Editing a nanobody against a phage tail assembly chaperone

The target is a phage tail assembly chaperone from Hyphomicrobiales.

Target sequence: MTELPWDDIMSSAMGILKWPPDLFWKATFYEFTAAMRGHFVSQGIDVTPPMTRDEFLTMKAEDEARESNKRMPDA

Starting nanobody, numbered sequentially along the chain: QVQLQESGGGSVQAGGSLRLSCVASGSTSSIDYMDWYRQAPGKQRELVAGISRDGDTTYGDFVKGRFTISRDNAKNTVYLQMDSLKPEDTAVYYCAAEHYTPFGLNLRYWGHGTQVTVSS

A model of the two together, with the target as the first chain:
């Protein structure tokens, strides 16, 4: 399976969210996406569509089988 | 960072035609999909048509055969050709642009809407 797009993740976390490097290296991918969602919503951008809890849990199980839930890369 | 501007709305008699346009500006290279939605008073906003960057189209069930979505990539513009219009097509029509971020968040930008009124 393809690795997460770490270049895009890093540029967004440090360039858009203004995270210092030490926060970036400690954060999880889940924390990053939650922060990005909050950023977009705060600007009035529609982040679509919200999943139901059951849909999310189903997708998460499938993604874990494909290794799509990876941690941020270490320095 | 994507702005959308609709035009082409107006009033027309039943059976007539209108052509809507939506021009995108800003970070247009990030747009993966463009759509038309509509919302009549007291109803929920519903998908009319959509078109991908590669030209793949989708239509709402109620639209099949009467409306055609197209795009001009050079102008960052999508069109909705509406033929055989019925009074029930009266609504505000909204342009939308979708950006699929590489980390799983899907963003949707909305235009301000253009009124379409179809008289009997």
């Amino acid at each position: 399976m393809t690795e997460l797009p770490w270049d895009d993740i890093m540029s967004s976390a440090m360039g858009i969210l203004k995270w210092p490097p030490d926060l970036f290296w400690k954060a999880t991918f889940y924390e990053f996406t939650a922060a990005m969602r909050g950023h977009f919503v705060s600007q009035g951008i529609d982040v679509t569509p919200p999943m139901t809890r059951d849909e999310f849990l189903t997708m998460k199980a499938e993604d874990e089988a494909r290794e799509s839930n990876k941690r941020m890369p270490d320095a | 960072q994507v702005q959308l501007q609709e035009s082409g709305g107006g009033s027309v008699q039943a059976g007539g035609s209108l052509r809507l346009s939506c021009v995108a500006s800003g970070s247009t290279s990030s747009i993966d999909y463009m759509d038309w939605y509509r919302q009549a008073p007291g109803k929920q906003r519903e998908l009319v048509a959509g078109i991908s960057r590669d030209g793949d189209t989708t239509y709402g069930d109620f639209v099949k055969g009467r409306f055609t979505i197209s795009r001009d990539n050079a102008k960052n513009t999508v069109y909705l050709q509406m033929d055989s219009l019925k009074p029930e097509d009266t609504a505000v029509y909204y342009c939308a642009a979708e950006h699929y971020t590489p980390f799983g968040l899907n963003l949707r930008y909305w235009g301000h809407g253009t009124q379409v009124t179809v008289s009997s």

Every structure and outcome here is a computed prediction, and none is a laboratory measurement.

Mutant 1. In the prediction, p.Leu107Pro seems to diminish affinity. Leu107, in the binder's CDR3 loop, rests against the target's hydrophobic Phe40, Ile45 and Val47. The mutant cannot be placed reliably on the target. Proline has less reach and restricts the backbone, and either could spoil the fit. The starting design remains the incumbent.

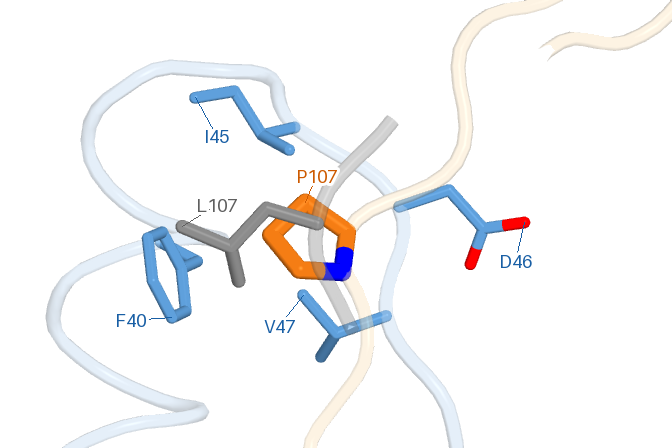
The p.Leu107Pro edit, with the old side chain gray, the new one orange, and target Phe40, Ile45, Asp46 and Val47 blue. The close-ups each come from a single predicted structure, whose polar contacts are dashed; the description keeps to bonds found in a majority of the models.

Mutant 2. For the p.Leu107Tyr variant, the predicted verdict is a greatly impaired binder. No dependable binding arrangement emerges, so the new contacts are unknown. A rigid ring with a polar tip may be a poor match for the greasy patch that leucine covers.

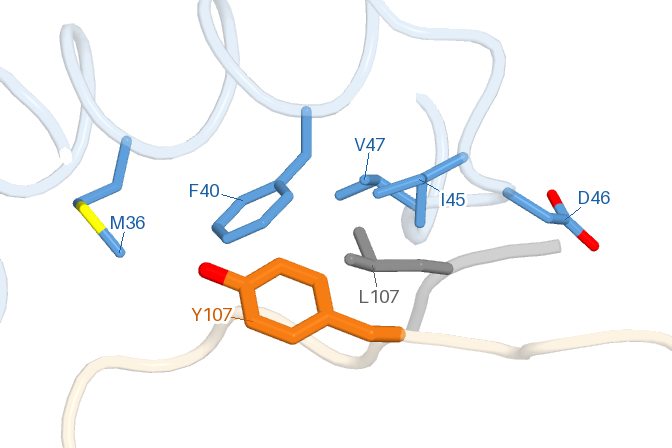
The p.Leu107Tyr edit beside target Met36, Phe40, Ile45 and Val47.

Mutant 3. The binder receives p.Leu107Arg, and the computed outcome for binding is a steep decline. Its position on the target is again uncertain. Arginine would bring a charge to target Phe40, Ile45 and Val47, whose side chains cannot compensate it for losing water.

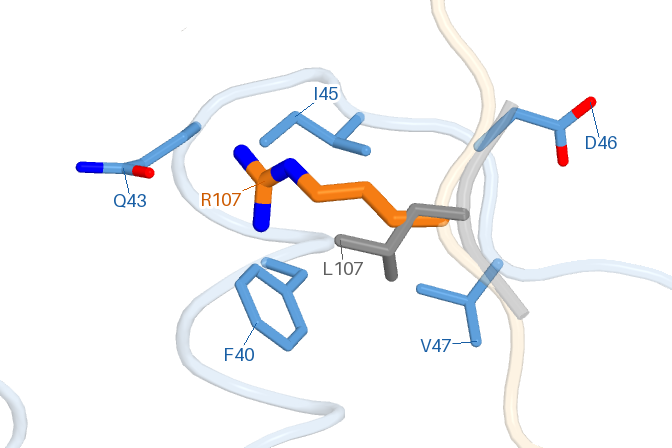
The p.Leu107Arg mutant overlaid on the earlier pose, near target Phe40, Gln43, Ile45 and Val47.

Mutant 4. The short version for p.Phe103Val: worse binding is expected. In CDR3, Phe103 lies against Ser12, Phe29, Phe32 and Met36 on the target's helices. Valine keeps only Phe32 of these and meets target Asp8 and Ile9. The binder shifts, and its Pro102 leaves target Pro5. Valine is probably too short to fill the ring's space.

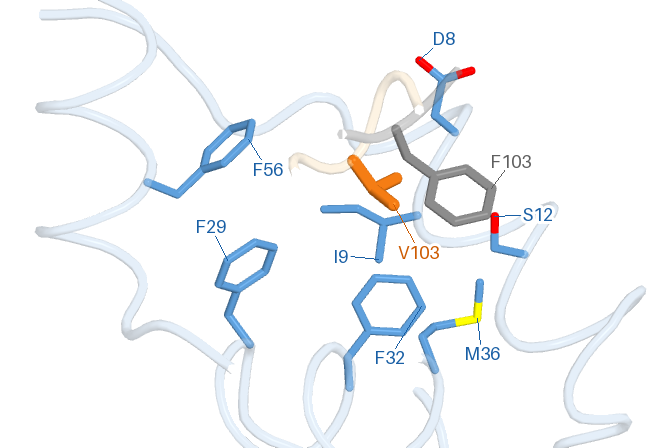
The p.Phe103Val edit among target Asp8, Ile9, Ser12, Phe29, Phe32 and Met36.

Mutant 5. As modelled, p.Phe103Leu seems to diminish affinity sharply. The ring's contacts with the helices give way to an unresolved interface. Leucine is closer to phenylalanine in size than valine is, yet fares worse, so lost volume alone is an unlikely explanation.

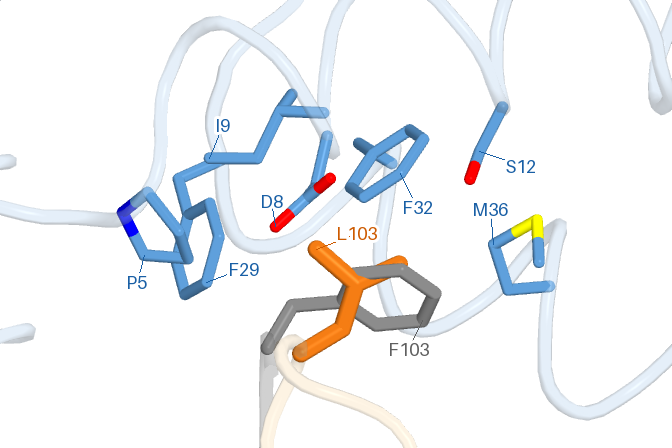
The p.Phe103Leu edit with target Ser12, Phe29, Phe32 and Met36.

Mutant 6. On p.Phe103Met, the computed verdict is a severely impaired binder. Methionine is hydrophobic and flexible, but yields no trustworthy placement. Together, these substitutions suggest that the site around target Phe29 and Phe32 prefers a flat aromatic ring.

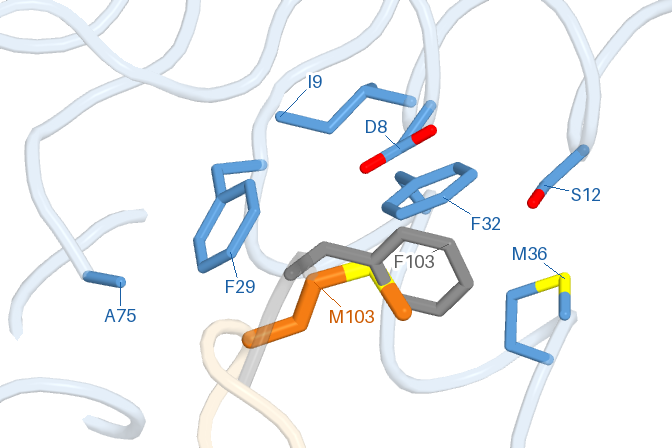
The p.Phe103Met edit near target Ile9, Ser12, Phe29, Phe32 and Met36.

Mutant 7. The edit is p.Leu105Trp, and the predicted outcome for binding is a decline. Leu105 of CDR3 nestles against target Met36, Arg37, Phe40 and Val47. Tryptophan may be too bulky there, though the mutant's placement is too uncertain to show a specific clash.

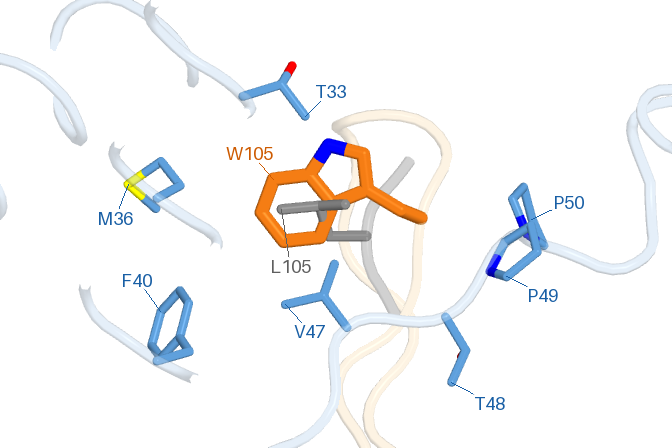
The p.Leu105Trp edit beside target Thr33, Met36, Phe40 and Val47.

Mutant 8. In brief, for p.Phe103Tyr: better binding is predicted. Tyrosine keeps the contacts with target Ser12, Phe29, Phe32 and Met36, adds Ile9, and forms a hydrogen bond to Ser12. The gain plausibly comes from preserving the ring while offering a hydroxyl to a polar neighbour. This mutant becomes the incumbent.

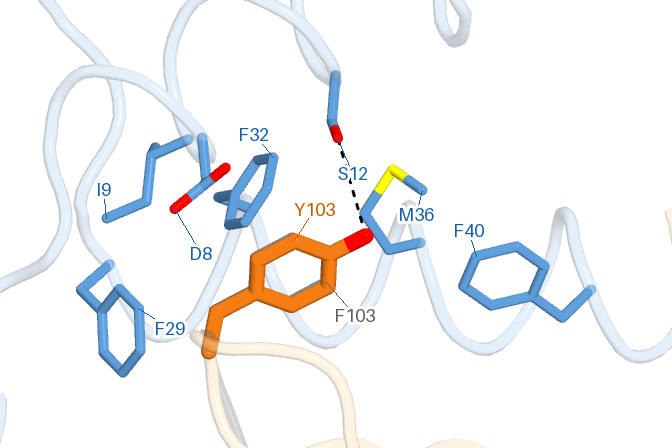
The p.Phe103Tyr edit among target Ile9, Ser12, Phe29, Phe32 and Met36.

Mutant 9. Made now alongside Tyr103, p.Leu107Pro seems to diminish predicted affinity. This time the contacts can be read. Proline retains target Phe40 but loses Ile45 and Val47, while binder Leu105 parts from Phe40. This supports the idea that leucine's reach helps cover the patch. Leu107 stays.

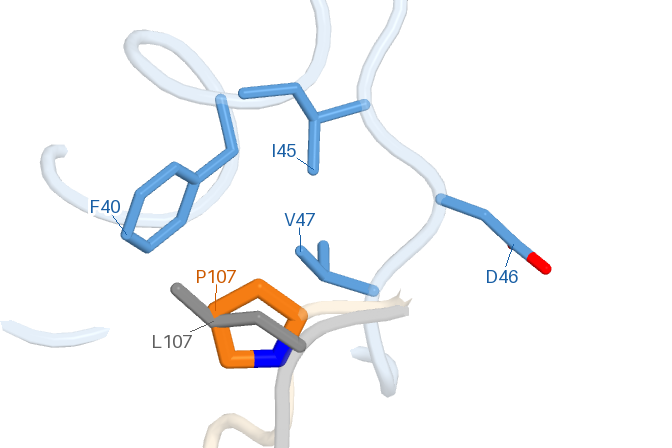
The p.Leu107Pro edit with target Phe40, Ile45, Asp46 and Val47.

Mutant 10. For the p.Tyr33Phe variant, the predicted verdict is an improved binder. Tyr33, in the binder's CDR1, has no consistent partner, whereas phenylalanine lies against Asn69 and Arg71 near the target's C terminus. Removing the hydroxyl may let this stretch settle against the ring. Binder Leu105 loses its contact with target Phe40 despite the overall gain. The new incumbent carries Phe33 and Tyr103.

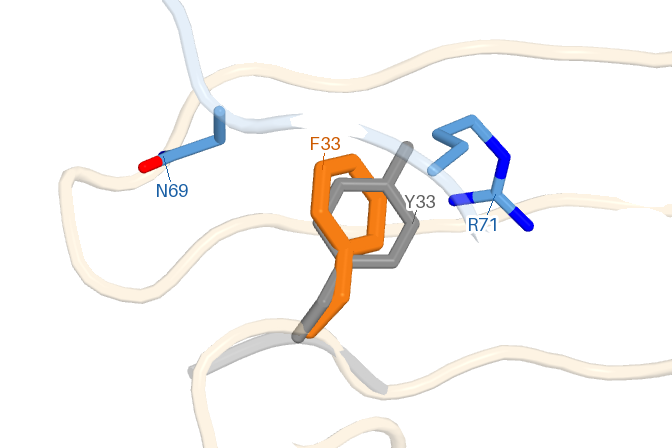
The p.Tyr33Phe edit by target Asn69 and Arg71, with the old binder overlaid on the new pose.

Mutant 11. With p.Phe33Asn, the modelled outcome for binding is a decline. The small, polar asparagine keeps no lasting hold on target Asn69 or Arg71, suggesting that the ring's broad face matters. Binder Leu105 also trades target Thr33 for Phe40. Phe33 is retained.

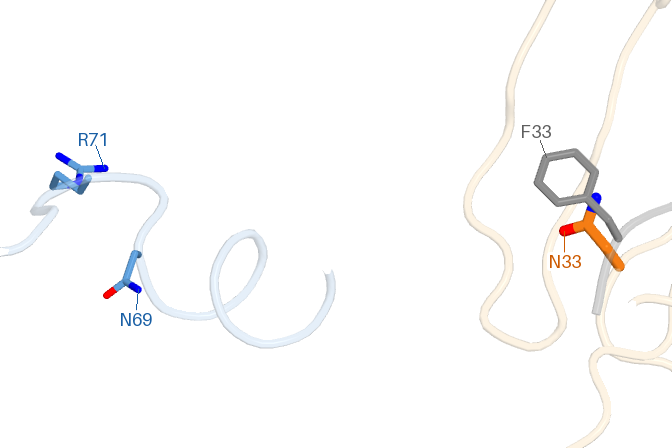
The p.Phe33Asn edit beside target Asn69 and Arg71.

Mutant 12. The short version for p.Tyr103Phe: much worse binding is expected. In this incumbent, Tyr103 touches target Asp8, Ile9, Ser12, Phe29 and Phe32. Phenylalanine reaches only Phe29, Phe32 and Met36, and the hydrogen bond to Ser12 disappears. Because the reversal removes only the hydroxyl, it strengthens the case for that group.

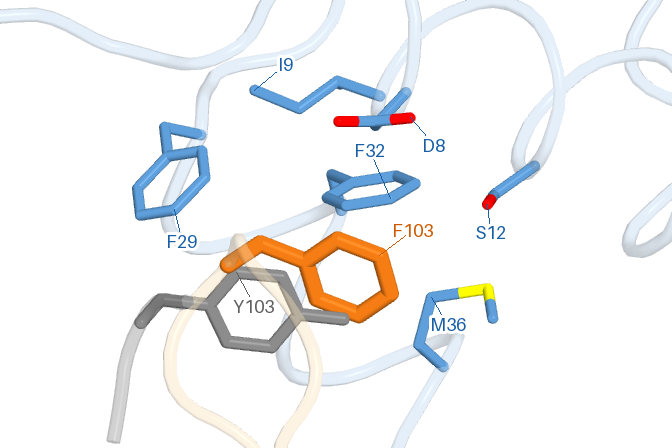
The p.Tyr103Phe edit near target Asp8, Ile9, Ser12 and Phe32, with the old binder overlaid on the new pose.

Mutant 13. By computation, p.Pro102Ile seems to diminish affinity greatly. Pro102 in CDR3 contacts target Pro5 and Asp8, and isoleucine keeps only Pro5. The binder moves, and its Tyr103 loses target Asp8, Ile9 and the Ser12 hydrogen bond. New contacts, including a hydrogen bond from binder Asn106 to the backbone of target Pro49, do not compensate. Proline's rigidity probably helps aim the neighbouring tyrosine.

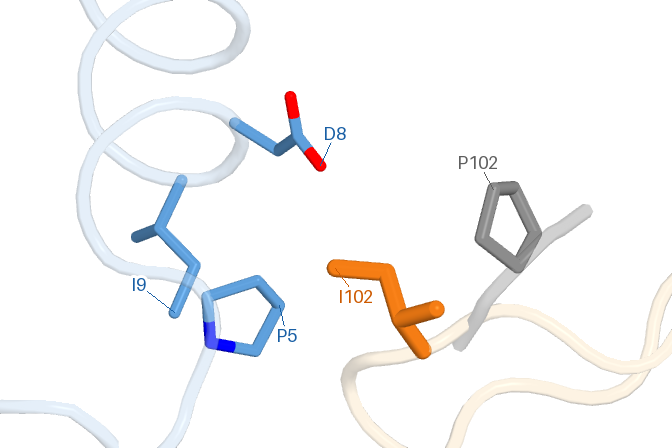
The p.Pro102Ile edit with target Pro5, Asp8 and Ile9.

Mutant 14. On p.Tyr103Trp, the predicted verdict is a badly impaired binder. Tryptophan touches all of tyrosine's partners plus target Met36, but lacks the hydrogen bond to Ser12. The binder repositions and gains contacts elsewhere, such as its Tyr100 against target Met51. The larger ring apparently cannot reproduce tyrosine's geometry, and extra contacts need not mean a better fit.

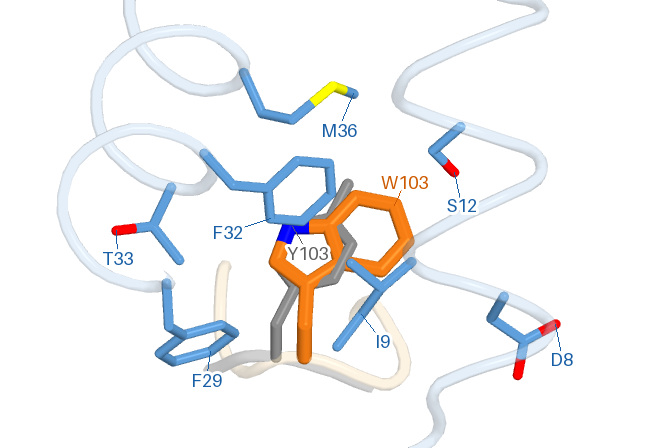
The p.Tyr103Trp edit near target Ser12, Phe29, Phe32 and Met36, with the old binder overlaid on the new pose.

Mutant 15. The binder receives p.Tyr103Asn, and the computed outcome for binding is a large decline. No reliable complex replaces the one built around tyrosine. Asparagine can form hydrogen bonds, but presumably lacks the length and surface to bridge target Ser12, Phe29 and Phe32.

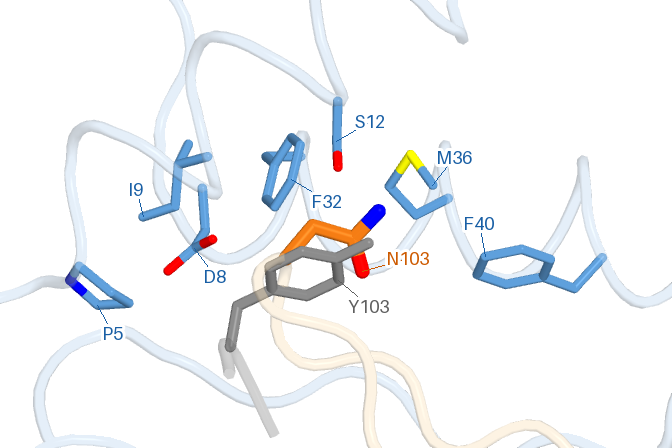
The p.Tyr103Asn mutant overlaid on the earlier pose, near target Asp8, Ile9, Ser12 and Phe32.

Mutant 16. In brief, for p.Arg108Glu: far worse binding is predicted. The incumbent's Arg108, in CDR3, forms a backbone-to-backbone hydrogen bond with target Asp46 and a salt bridge with Asp74. It also leans on target Met72 and hydrogen-bonds to its backbone. Glutamate keeps only the Asp46 backbone bond, places its negative charge near that same aspartate, and the binder shifts. Lost attraction and added repulsion probably both contribute.

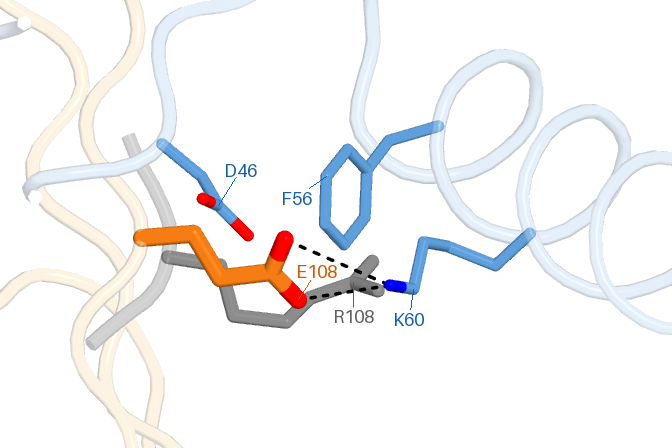
The p.Arg108Glu edit with target Asp46, Phe56 and Lys60, with the old binder overlaid on the new pose.

Mutant 17. In the prediction, p.Arg108Pro seems to diminish affinity severely. The mutant's position is unresolved, so the explanation rests on chemistry. Proline has no charge to pair with target Asp74 and no backbone amide hydrogen, which could also disrupt the pairing with target Asp46. Arg108 stays.

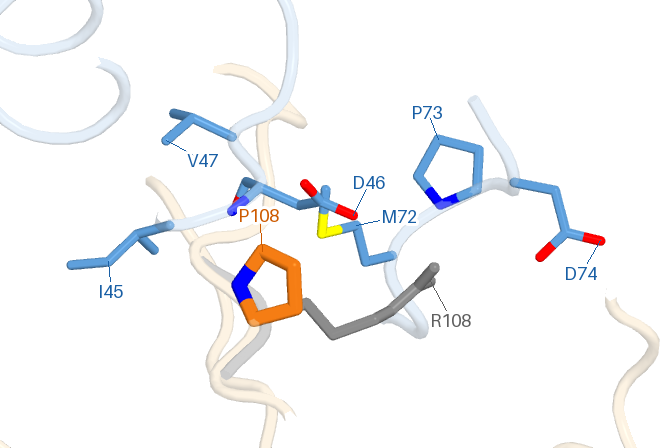
The p.Arg108Pro mutant overlaid on the earlier pose, near target Asp46, Met72 and Asp74.

The best design overall is mutant 10, which carries p.Tyr33Phe + p.Phe103Tyr. It is predicted to bind far better than the starting nanobody, although confidence in its modelled interface is only moderate.

Final sequence: QVQLQESGGGSVQAGGSLRLSCVASGSTSSIDFMDWYRQAPGKQRELVAGISRDGDTTYGDFVKGRFTISRDNAKNTVYLQMDSLKPEDTAVYYCAAEHYTPYGLNLRYWGHGTQVTVSS

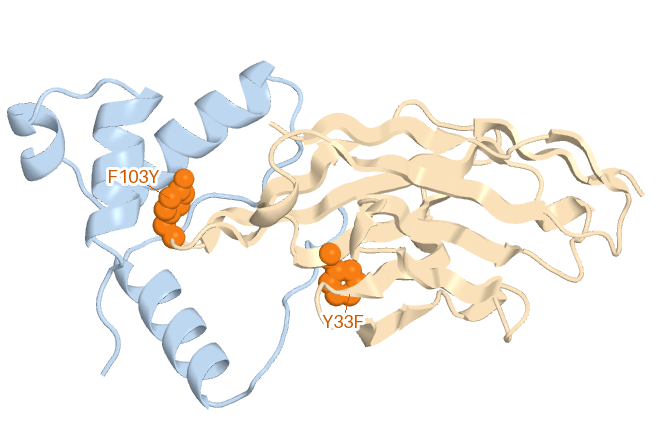
The whole final complex, with the target pale blue, the binder pale orange, and the side chains that differ from the start as orange spheres.

Against this target, the predictions favor a binder whose CDR3 carries most of the interface. Position 103 does best with tyrosine, combining a ring against target Phe29 and Phe32 with a hydrogen bond to Ser12, and proline at 102 appears to hold it in place. Leucines at 105 and 107 suit the hydrophobic surface formed by target Met36, Phe40, Ile45 and Val47. The backbones of binder Asn106 and Arg108 pair with target Thr48 and Asp46, while the arginine's positive charge meets Asp74.

In CDR1, the predictions favor phenylalanine at 33, facing target Asn69 and Arg71. Binder Asp35 and Glu98 form salt bridges with that arginine, and binder Tyr100, Tyr109 and Trp110 add further contacts, but no edit tests their importance.

The changes to avoid, on these predictions, are removing or enlarging the ring at binder position 103, or dropping its hydroxyl. The same goes for isoleucine at 102, tryptophan at 105, proline, tyrosine or arginine at 107, glutamate or proline at 108, and the more polar tyrosine or asparagine at 33.